# Redesigning a minibinder against a phage ABA sandwich protein

The target is a phage ABA sandwich domain-containing protein from Butyrivibrio.

Target sequence: MEILESKEQKLFARNLICVGIDRCENGDFCGRIWEPYDDQPFEFTGINDMVIHMDDLYDEWNYPQRALNERSFLRTHESTRTNIIRDDGFVEKIDRLQKMRGEIGTFIVQVKFRQHATWQGVVVWAEENKRGNFRSAMELVHLIDHAISKGLLIK

Starting binder: DEEDEEFDEEFDEMLRALADFRRRKGFSEREFSRLILRFRRFFRKYSDALDGFWDDGDDDGDSPRERYRRRRMRELDDALDEIFWAFIEQLRRQ

Folding the sequences together gives this model.
């Protein structure tokens, strides 16, 4: 019975992003991005706009670090751990972020690394309580496409 | 059979489209958007192969056709992702 094993998939990260897909226009998606450090969502038009804005946020936060050099990998990892600074009420902001919903689909995204000139991380499809892994930014896009296509076919 | 031939033909077409874009020194924003949407249509057409990505790590429920197609689509995704970030770098330099 699904009820007996329904464990809510939650993520915790200082760079957590909630992506809400609100509509489809001309075969592309439009929606909103919520993030922990701004109360106003960013409205995007198209998946390219979404990815660009997310990457700009990671650059603004300087996290996750871009992998520039293999021999500096250990320092980057240690710096990330020793320099994590949390705001008052940050846990509440992360919890609230994960309650936001798009009109046709919602994806809670944690980019863990930006290696090989792209992204690696995990995504939760909030409505279905499913987790996926992505090894590139385009793979994240395809996961979202797949989820929305299957969600629309179901209802 | 014909279904496998259709996938393979469309896959090769996508690879050729990527090769063409790799040879270019720059892209218009319109050309780039068309490429991305073309690839997303291909992935949506064969979306059954992507069912294993969610709650993944278990391929045992998949047919050999689905596993084959998923591996091929991942190859395509790697190439597309490289072109995507090359384009983003182009935009950021402007």
């Amino acid at each position: 019975m699904e009820i007996l094993e329904s464990k809510e998939q939650k993520l915790f990260a200082r760079n957590l992003i909630c992506v809400g897909i609100d509509r489809c226009e001309n075969g592309d998606f439009c929606g909103r991005i919520w993030e922990p450090y701004d109360d106003q969502p960013f409205e995007f038009t198209g998946i390219n706009d979404m990815v660009i804005h997310m990457d700009d946020l990671y650059d603004e936060w300087n996290y996750p670090q871009r992998a520039l050099n293999e021999r500096s990998f250990l320092r980057t990892h240690e710096s990330t751990r020793t320099n994590i600074i949390r705001d008052d009420g940050f846990v509440e902001k992360i919890d609230r972020l994960q309650k936001m919903r798009g009109e046709i689909g919602t994806f809670i995204v944690q980019v863990k690394f930006r290696q090989h000139a792209t992204w690696q991380g995990v995504v939760v499809w909030a409505e279905e309580n499913k987790r996926g892994n992505f090894r590139s930014a385009m793979e994240l896009v395809h996961l979202i496409d797949h989820a929305i296509s299957k969600g629309l076919l179901i209802k | 059979d014909e279904e496998d031939e259709e996938f393979d033909e469309e896959f090769d077409e996508m690879l050729r489209a990527l090769a063409d874009f790799r040879r270019r020194k720059g892209f218009s924003e319109r050309e780039f958007s068309r490429l991305i949407l073309r690839f997303r249509r291909f992935f949506r057409k064969y979306s059954d192969a992507l069912d294993g990505f969610w709650d993944d790590g278990d391929d045992d429920g998949d047919s050999p056709r689905e596993r084959y197609r998923r591996r091929r689509m991942r190859e395509l995704d790697d190439a597309l992702d490289e072109i995507f970030w090359a384009f983003i770098e182009q935009l950021r330099r402007q």

Every structure and outcome below is a model's prediction, plausible but untested by experiment.

## Step 1: Phe39 and Leu50

The binder's Phe39, which has no lasting contact with the target, changes to Met. Its Leu50, which rests against the target's His146, changes to Val.

The pair is computed to be neutral, so the starting design remains the parent, the best design so far. Met39 also stays clear of the target, while Val50 reaches both His142 and His146. A smaller hydrophobic side chain seems sufficient here.

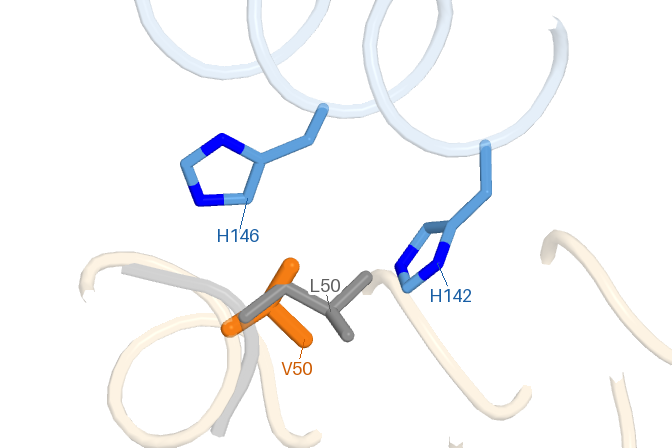
Leu50 to Val beside His142 and His146, with the old side chain in gray, the new one in orange and target residues in blue. In every panel, a dashed line is a polar contact in that particular model; a bond that most other predictions lack is treated as absent in the text.

## Step 2: Glu2 and Phe39

This step combines Glu2 to Arg, in the binder's first helix, with Phe39 to Met. Neither original residue engages the target.

Again the computed effect is negligible, and the parent stays. Arg2 finds no partner and Met39 only grazes the target's His142. The charge reversal probably lies too far from the interface to matter.

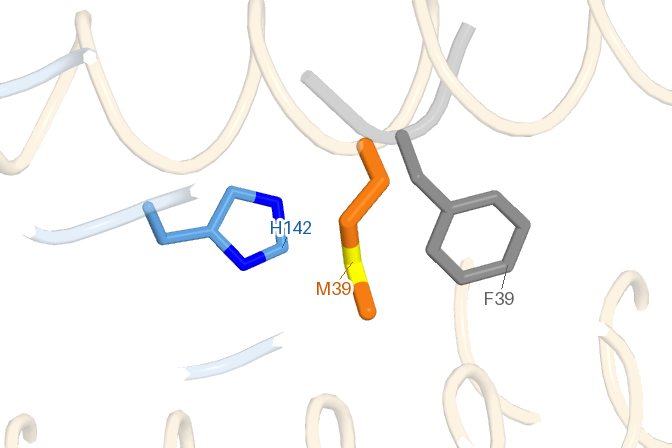
Phe39 to Met, with the target's His142.

## Step 3: Asp77 and Ile88

The mutations are Asp77 to Leu and Ile88 to Val, both in the binder's fourth helix. Asp77 hydrogen-bonds to the target's Ser136, His142 and the backbone of Glu139, and lies against Met138. Ile88 touches the target's Ile52.

The change is computed to be favorable, and this design becomes the parent. Leu77 gives up the hydrogen bonds but still nestles against Met138, Glu139 and His142, while Val88 keeps Ile52. Replacing a partly buried negative charge near Glu139 with a hydrocarbon plausibly helps, though neither mutation is tested alone.

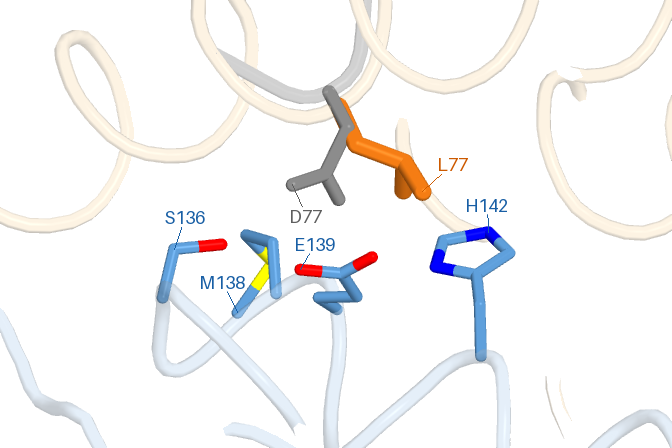
Asp77 to Leu among the target's Ser136, Met138, Glu139 and His142.

## Step 4: Phe32 and Arg44

Next come Phe32 to Trp and Arg44 to Phe, in the second helix. Phe32 contacts the target's Asn48, and Arg44 forms a salt bridge with Asp145 and a hydrogen bond with Ser149.

The result is computed to be level with the parent, which is retained. Trp32 hydrogen-bonds to Asn48 and reaches Met138, while Phe44 simply leans on Ser149. Either the gains offset the lost salt bridge, or that bridge contributes little.

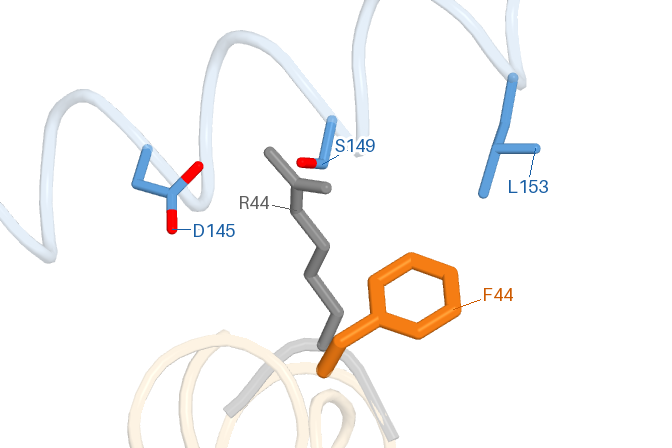
Arg44 to Phe near the target's Asp145, Ser149 and Leu153.

## Step 5: Arg40 and Leu76

Here the binder takes Arg40 to Gln and Leu76 to Gly. Arg40 forms salt bridges with the target's Asp28 and Asp145, touches Phe29 and hydrogen-bonds to the backbone of Gly27. Leu76 has no target partner.

Computed to make no real difference, the pair is set aside. Gln40 keeps the Gly27 bond and still touches Asp145, and Gly76 contacts nothing on the target. Position 40 apparently does not need a positive charge, despite its acidic neighbors.

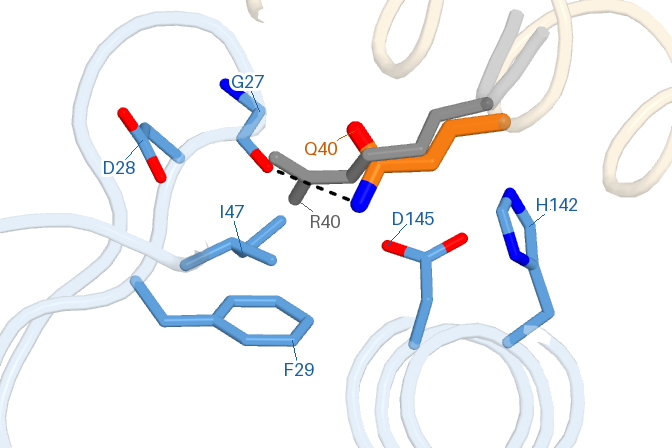
Arg40 to Gln, with target residues including Gly27, Asp28, Phe29 and Asp145.

## Step 6: Phe53 and Arg74

Phe53 to Ser alters a binder residue lying against the target's Leu143. Arg74 to Thr alters one paired with the target's Glu139.

This too is computed to be neutral, leaving the parent in place. Ser53 merely skims Leu143 and its surroundings, and Thr74 has only a faint contact with Arg135. The ring and the salt bridge both look dispensable.

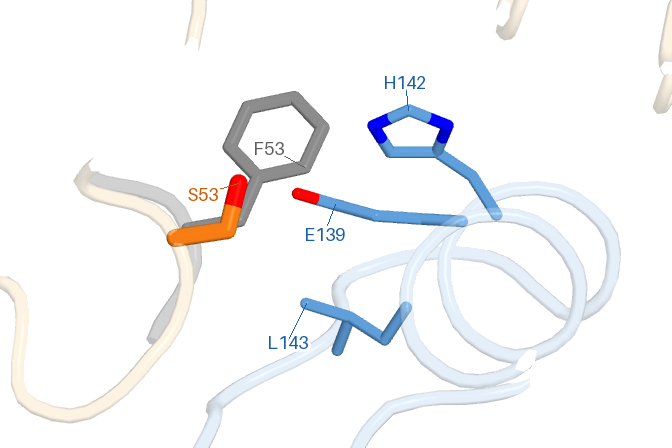
Phe53 to Ser near the target's Glu139, His142 and Leu143.

## Step 7: Arg40 and Phe87

The binder now receives Arg40 to Tyr and Phe87 to Trp. Arg40 still bridges the target's Asp28 and Asp145, while Phe87 just brushes Asn48.

Together they are computed to be favorable, giving a new parent. Tyr40 lies across the target's Phe29, Val141, His142 and Asp145, and Trp87 covers Asn48 and Ile52. Nearby, the binder's Ser33 gains a hydrogen bond to Asn48 and its Phe39 meets His142. Broader aromatic packing probably outweighs the lost salt bridges, but the credit cannot be divided between the mutations.

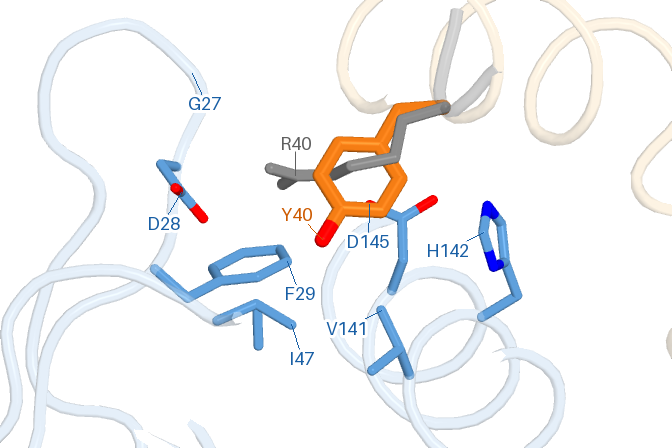
Arg40 to Tyr, with target residues including Asp28, Phe29, Val141, His142 and Asp145.

## Step 8: Ala17 and Arg23

Ala17 to Leu and Arg23 to Ala both fall in the binder's first helix, where neither residue touches the target.

The computed outcome is essentially unchanged, and so is the parent. The replacements make no target contacts either, consistent with this helix having no direct role at the interface.

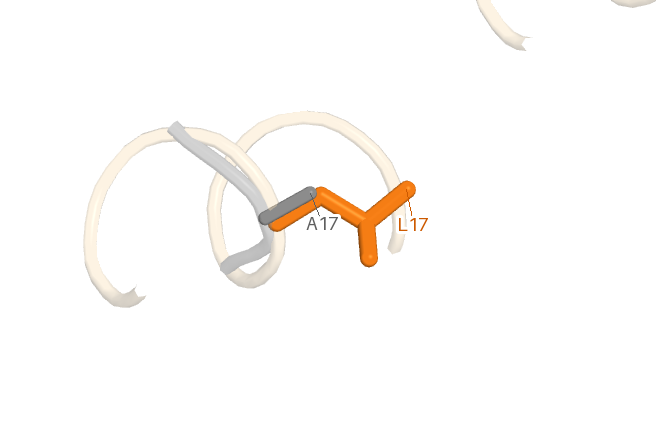
Ala17 to Leu, with no target residue close enough to be drawn.

## Step 9: Arg44 and Leu50

This step makes Arg44 to Lys and Leu50 to Ile. Arg44 is salt-bridged to the target's Asp145, and Leu50 sits against His146.

The combination is computed to be unfavorable and is dropped. Lys44 and Ile50 make only glancing contacts, with Ser149 and His146 respectively. The binder's Tyr40 also loses Phe29 and His142, and its Phe39 loses His142. Since step 4 tolerated losing the salt bridge, this wider loosening may be the better explanation.

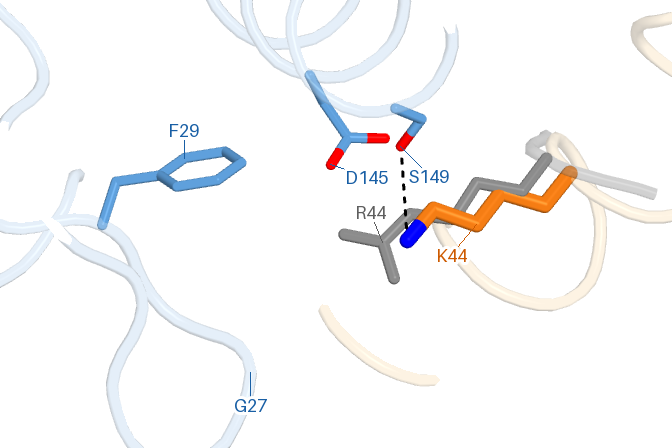
Arg44 to Lys near the target's Gly27, Phe29, Asp145 and Ser149.

## Step 10: Leu50 and Glu89

Leu50 to Val returns, at the contact with the target's His146. It comes with Glu89 to Arg, at a binder position without a target partner.

No meaningful change is computed, so the parent holds. Val50 maintains the His146 contact, and Arg89 lightly touches the target's Ala117. As in step 1, valine seems an adequate substitute.

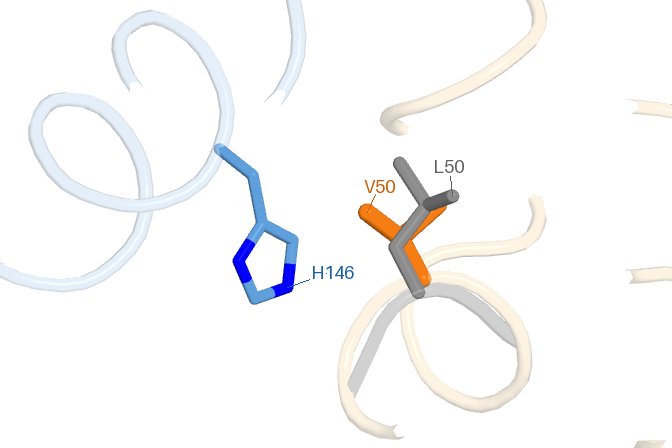
Leu50 to Val beside the target's His146.

## Step 11: Glu29 and Leu80

The binder's Glu29, at the fringe of the target's Asn48, changes to Asp. Its Leu80, which presses against the target's Met138, changes to Asn.

This variant is computed to be unfavorable, and the parent is kept. Asp29 falls out of contact, while Asn80 still meets Met138. A polar amide is probably a poorer partner for methionine than leucine is, although Asp29 could contribute.

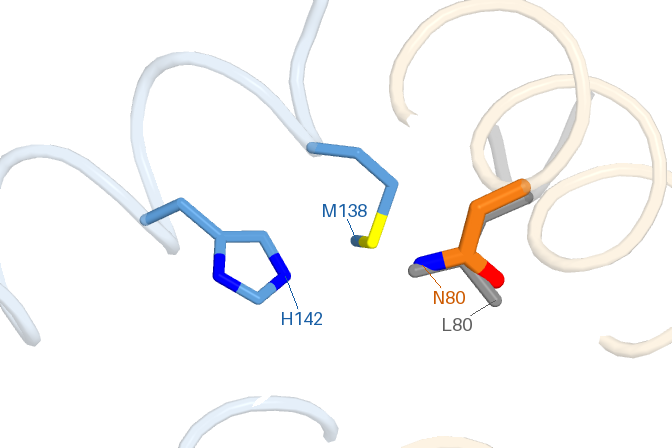
Leu80 to Asn, with the target's Met138 and His142.

## Step 12: Phe53 and Trp54

The mutations are Phe53 to Ile and Trp54 to Phe. Phe53 touches the target's Leu143. Trp54, in a binder loop, fits among the target's Phe107, Val123, Trp125, Lys130, Arg131, Gly132 and Leu143.

An unfavorable effect is computed, so neither is carried forward. Both replacements keep the same partners, but the binder's Phe39 and Tyr40 lose His142, and Tyr40 also loses Phe29. Because position 53 tolerated serine, the likelier cause is that phenylalanine fills the pocket less fully than tryptophan.

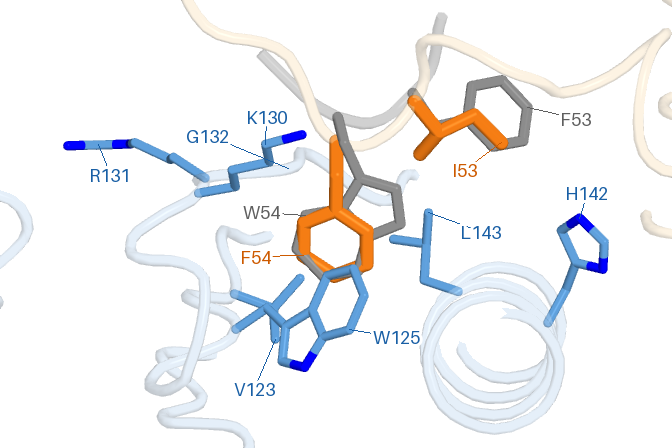
Trp54 to Phe and Phe53 to Ile, with target residues including Val123, Trp125, Arg131 and Leu143.

## Step 13: Leu80 and Phe84

Leu80 to Glu is paired with Phe84 to Tyr. Both binder residues touch the target's Met138, and Phe84 also contacts Asn48 and Val51.

The pair is computed to be unfavorable and is discarded. Glu80 adds a hydrogen bond to His142 and Tyr84 adds one to Asn48. However, the binder's Phe32 and Ser33 lose Asn48, and its Trp87 loses Ile52. The new bonds may not repay the cost of burying polar groups and disturbing neighbors.

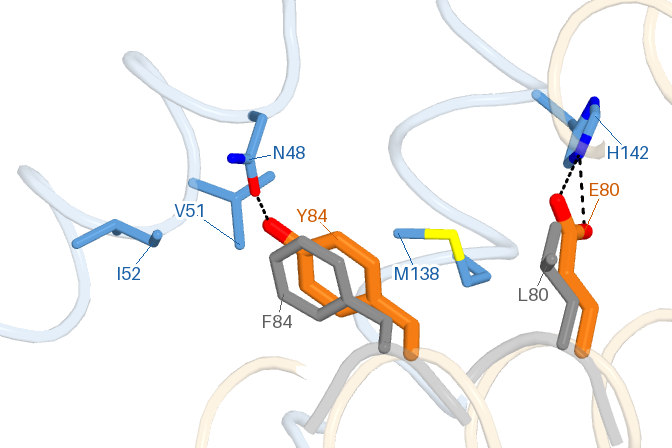
Phe84 to Tyr and Leu80 to Glu, with the target's Asn48, Val51, Ile52, Met138 and His142.

## Step 14: Phe43 and Leu80

Here the binder takes Phe43 to Arg and Leu80 to Lys. Phe43 rests on the target's His142, and Leu80 on Met138.

The computed effect is strongly unfavorable, and the parent stands. Arg43 keeps His142 and gains a salt bridge with Asp145, while Lys80 remains against Met138. Elsewhere, the binder's second helix loses contacts at Ser33, Leu37 and Phe39. Burying charges where hydrophobic side chains sat is the likely problem, though their separate costs are unknown.

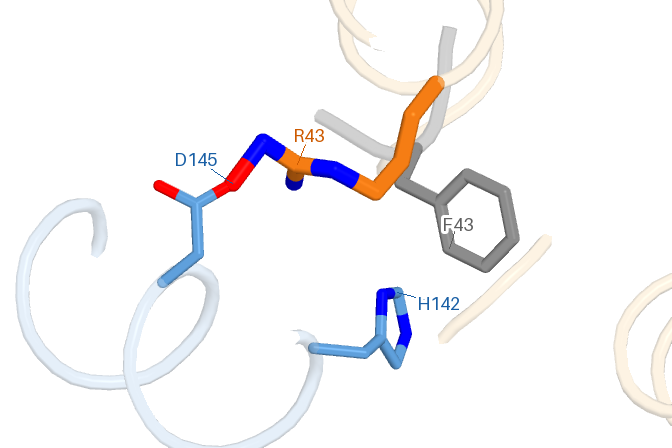
Phe43 to Arg beside the target's His142 and Asp145.

## Step 15: Trp54 and Asp55

Trp54 to Met and Asp55 to Glu change adjacent residues in the binder's loop. Trp54 occupies the pocket by the target's Trp125, and the binder's Asp55 hydrogen-bonds to the backbone of Arg131.

These mutations are computed to be unfavorable and are not kept. Met54 makes a backbone hydrogen bond with Arg131 but loses the pocket contacts, while Glu55 switches to a salt bridge with the target's Lys130. As in step 12, the missing tryptophan is the probable cause.

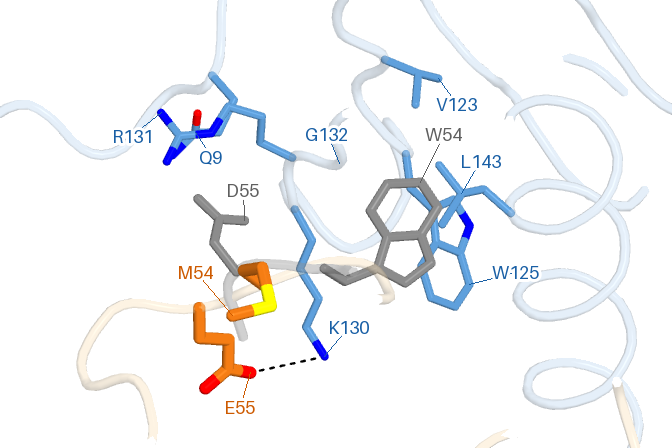
Trp54 to Met and Asp55 to Glu, with target residues including Trp125, Lys130, Arg131 and Leu143.

## What this target wants from a binder

The best design comes from step 7 and carries Arg40 to Tyr, Asp77 to Leu, Phe87 to Trp and Ile88 to Val. It is computed to be more favorable than the start, with a confidently predicted interface.

Final binder: DEEDEEFDEEFDEMLRALADFRRRKGFSEREFSRLILRFYRFFRKYSDALDGFWDDGDDDGDSPRERYRRRRMRELLDALDEIFWAWVEQLRRQ

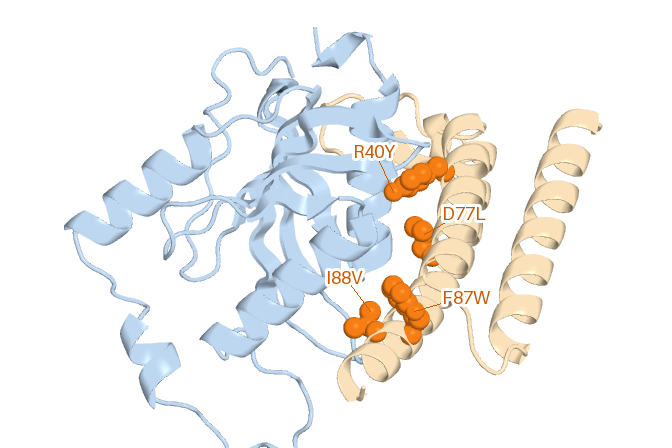
The final complex, with the target in pale blue, the binder in pale orange and side chains that differ from the start as orange spheres.

The predictions favor hydrophobic packing around the target's Met138 and His142, supplied by the binder's Tyr40, Phe43, Leu77, Leu80 and Phe84. They also favor tryptophan at binder position 54, in the pocket by the target's Trp125, and Trp87 with Val88 over the target's Ile52. These preferences are inferred from paired mutations.

The binder's Asp51, Asp81, Trp85 and Arg92 add polar contacts to the target's Lys150, Thr118 and acidic Asp55 and Asp56, but were never varied. Binder position 50 accepts leucine or valine, while positions 53 and 74 and the first helix appear permissive.

The predictions argue against shrinking Trp54, putting polar or charged residues at position 80, and probably charging position 43. Here, an extra hydrogen bond or salt bridge seldom appears worth the loss of a well-fitted hydrophobic side chain.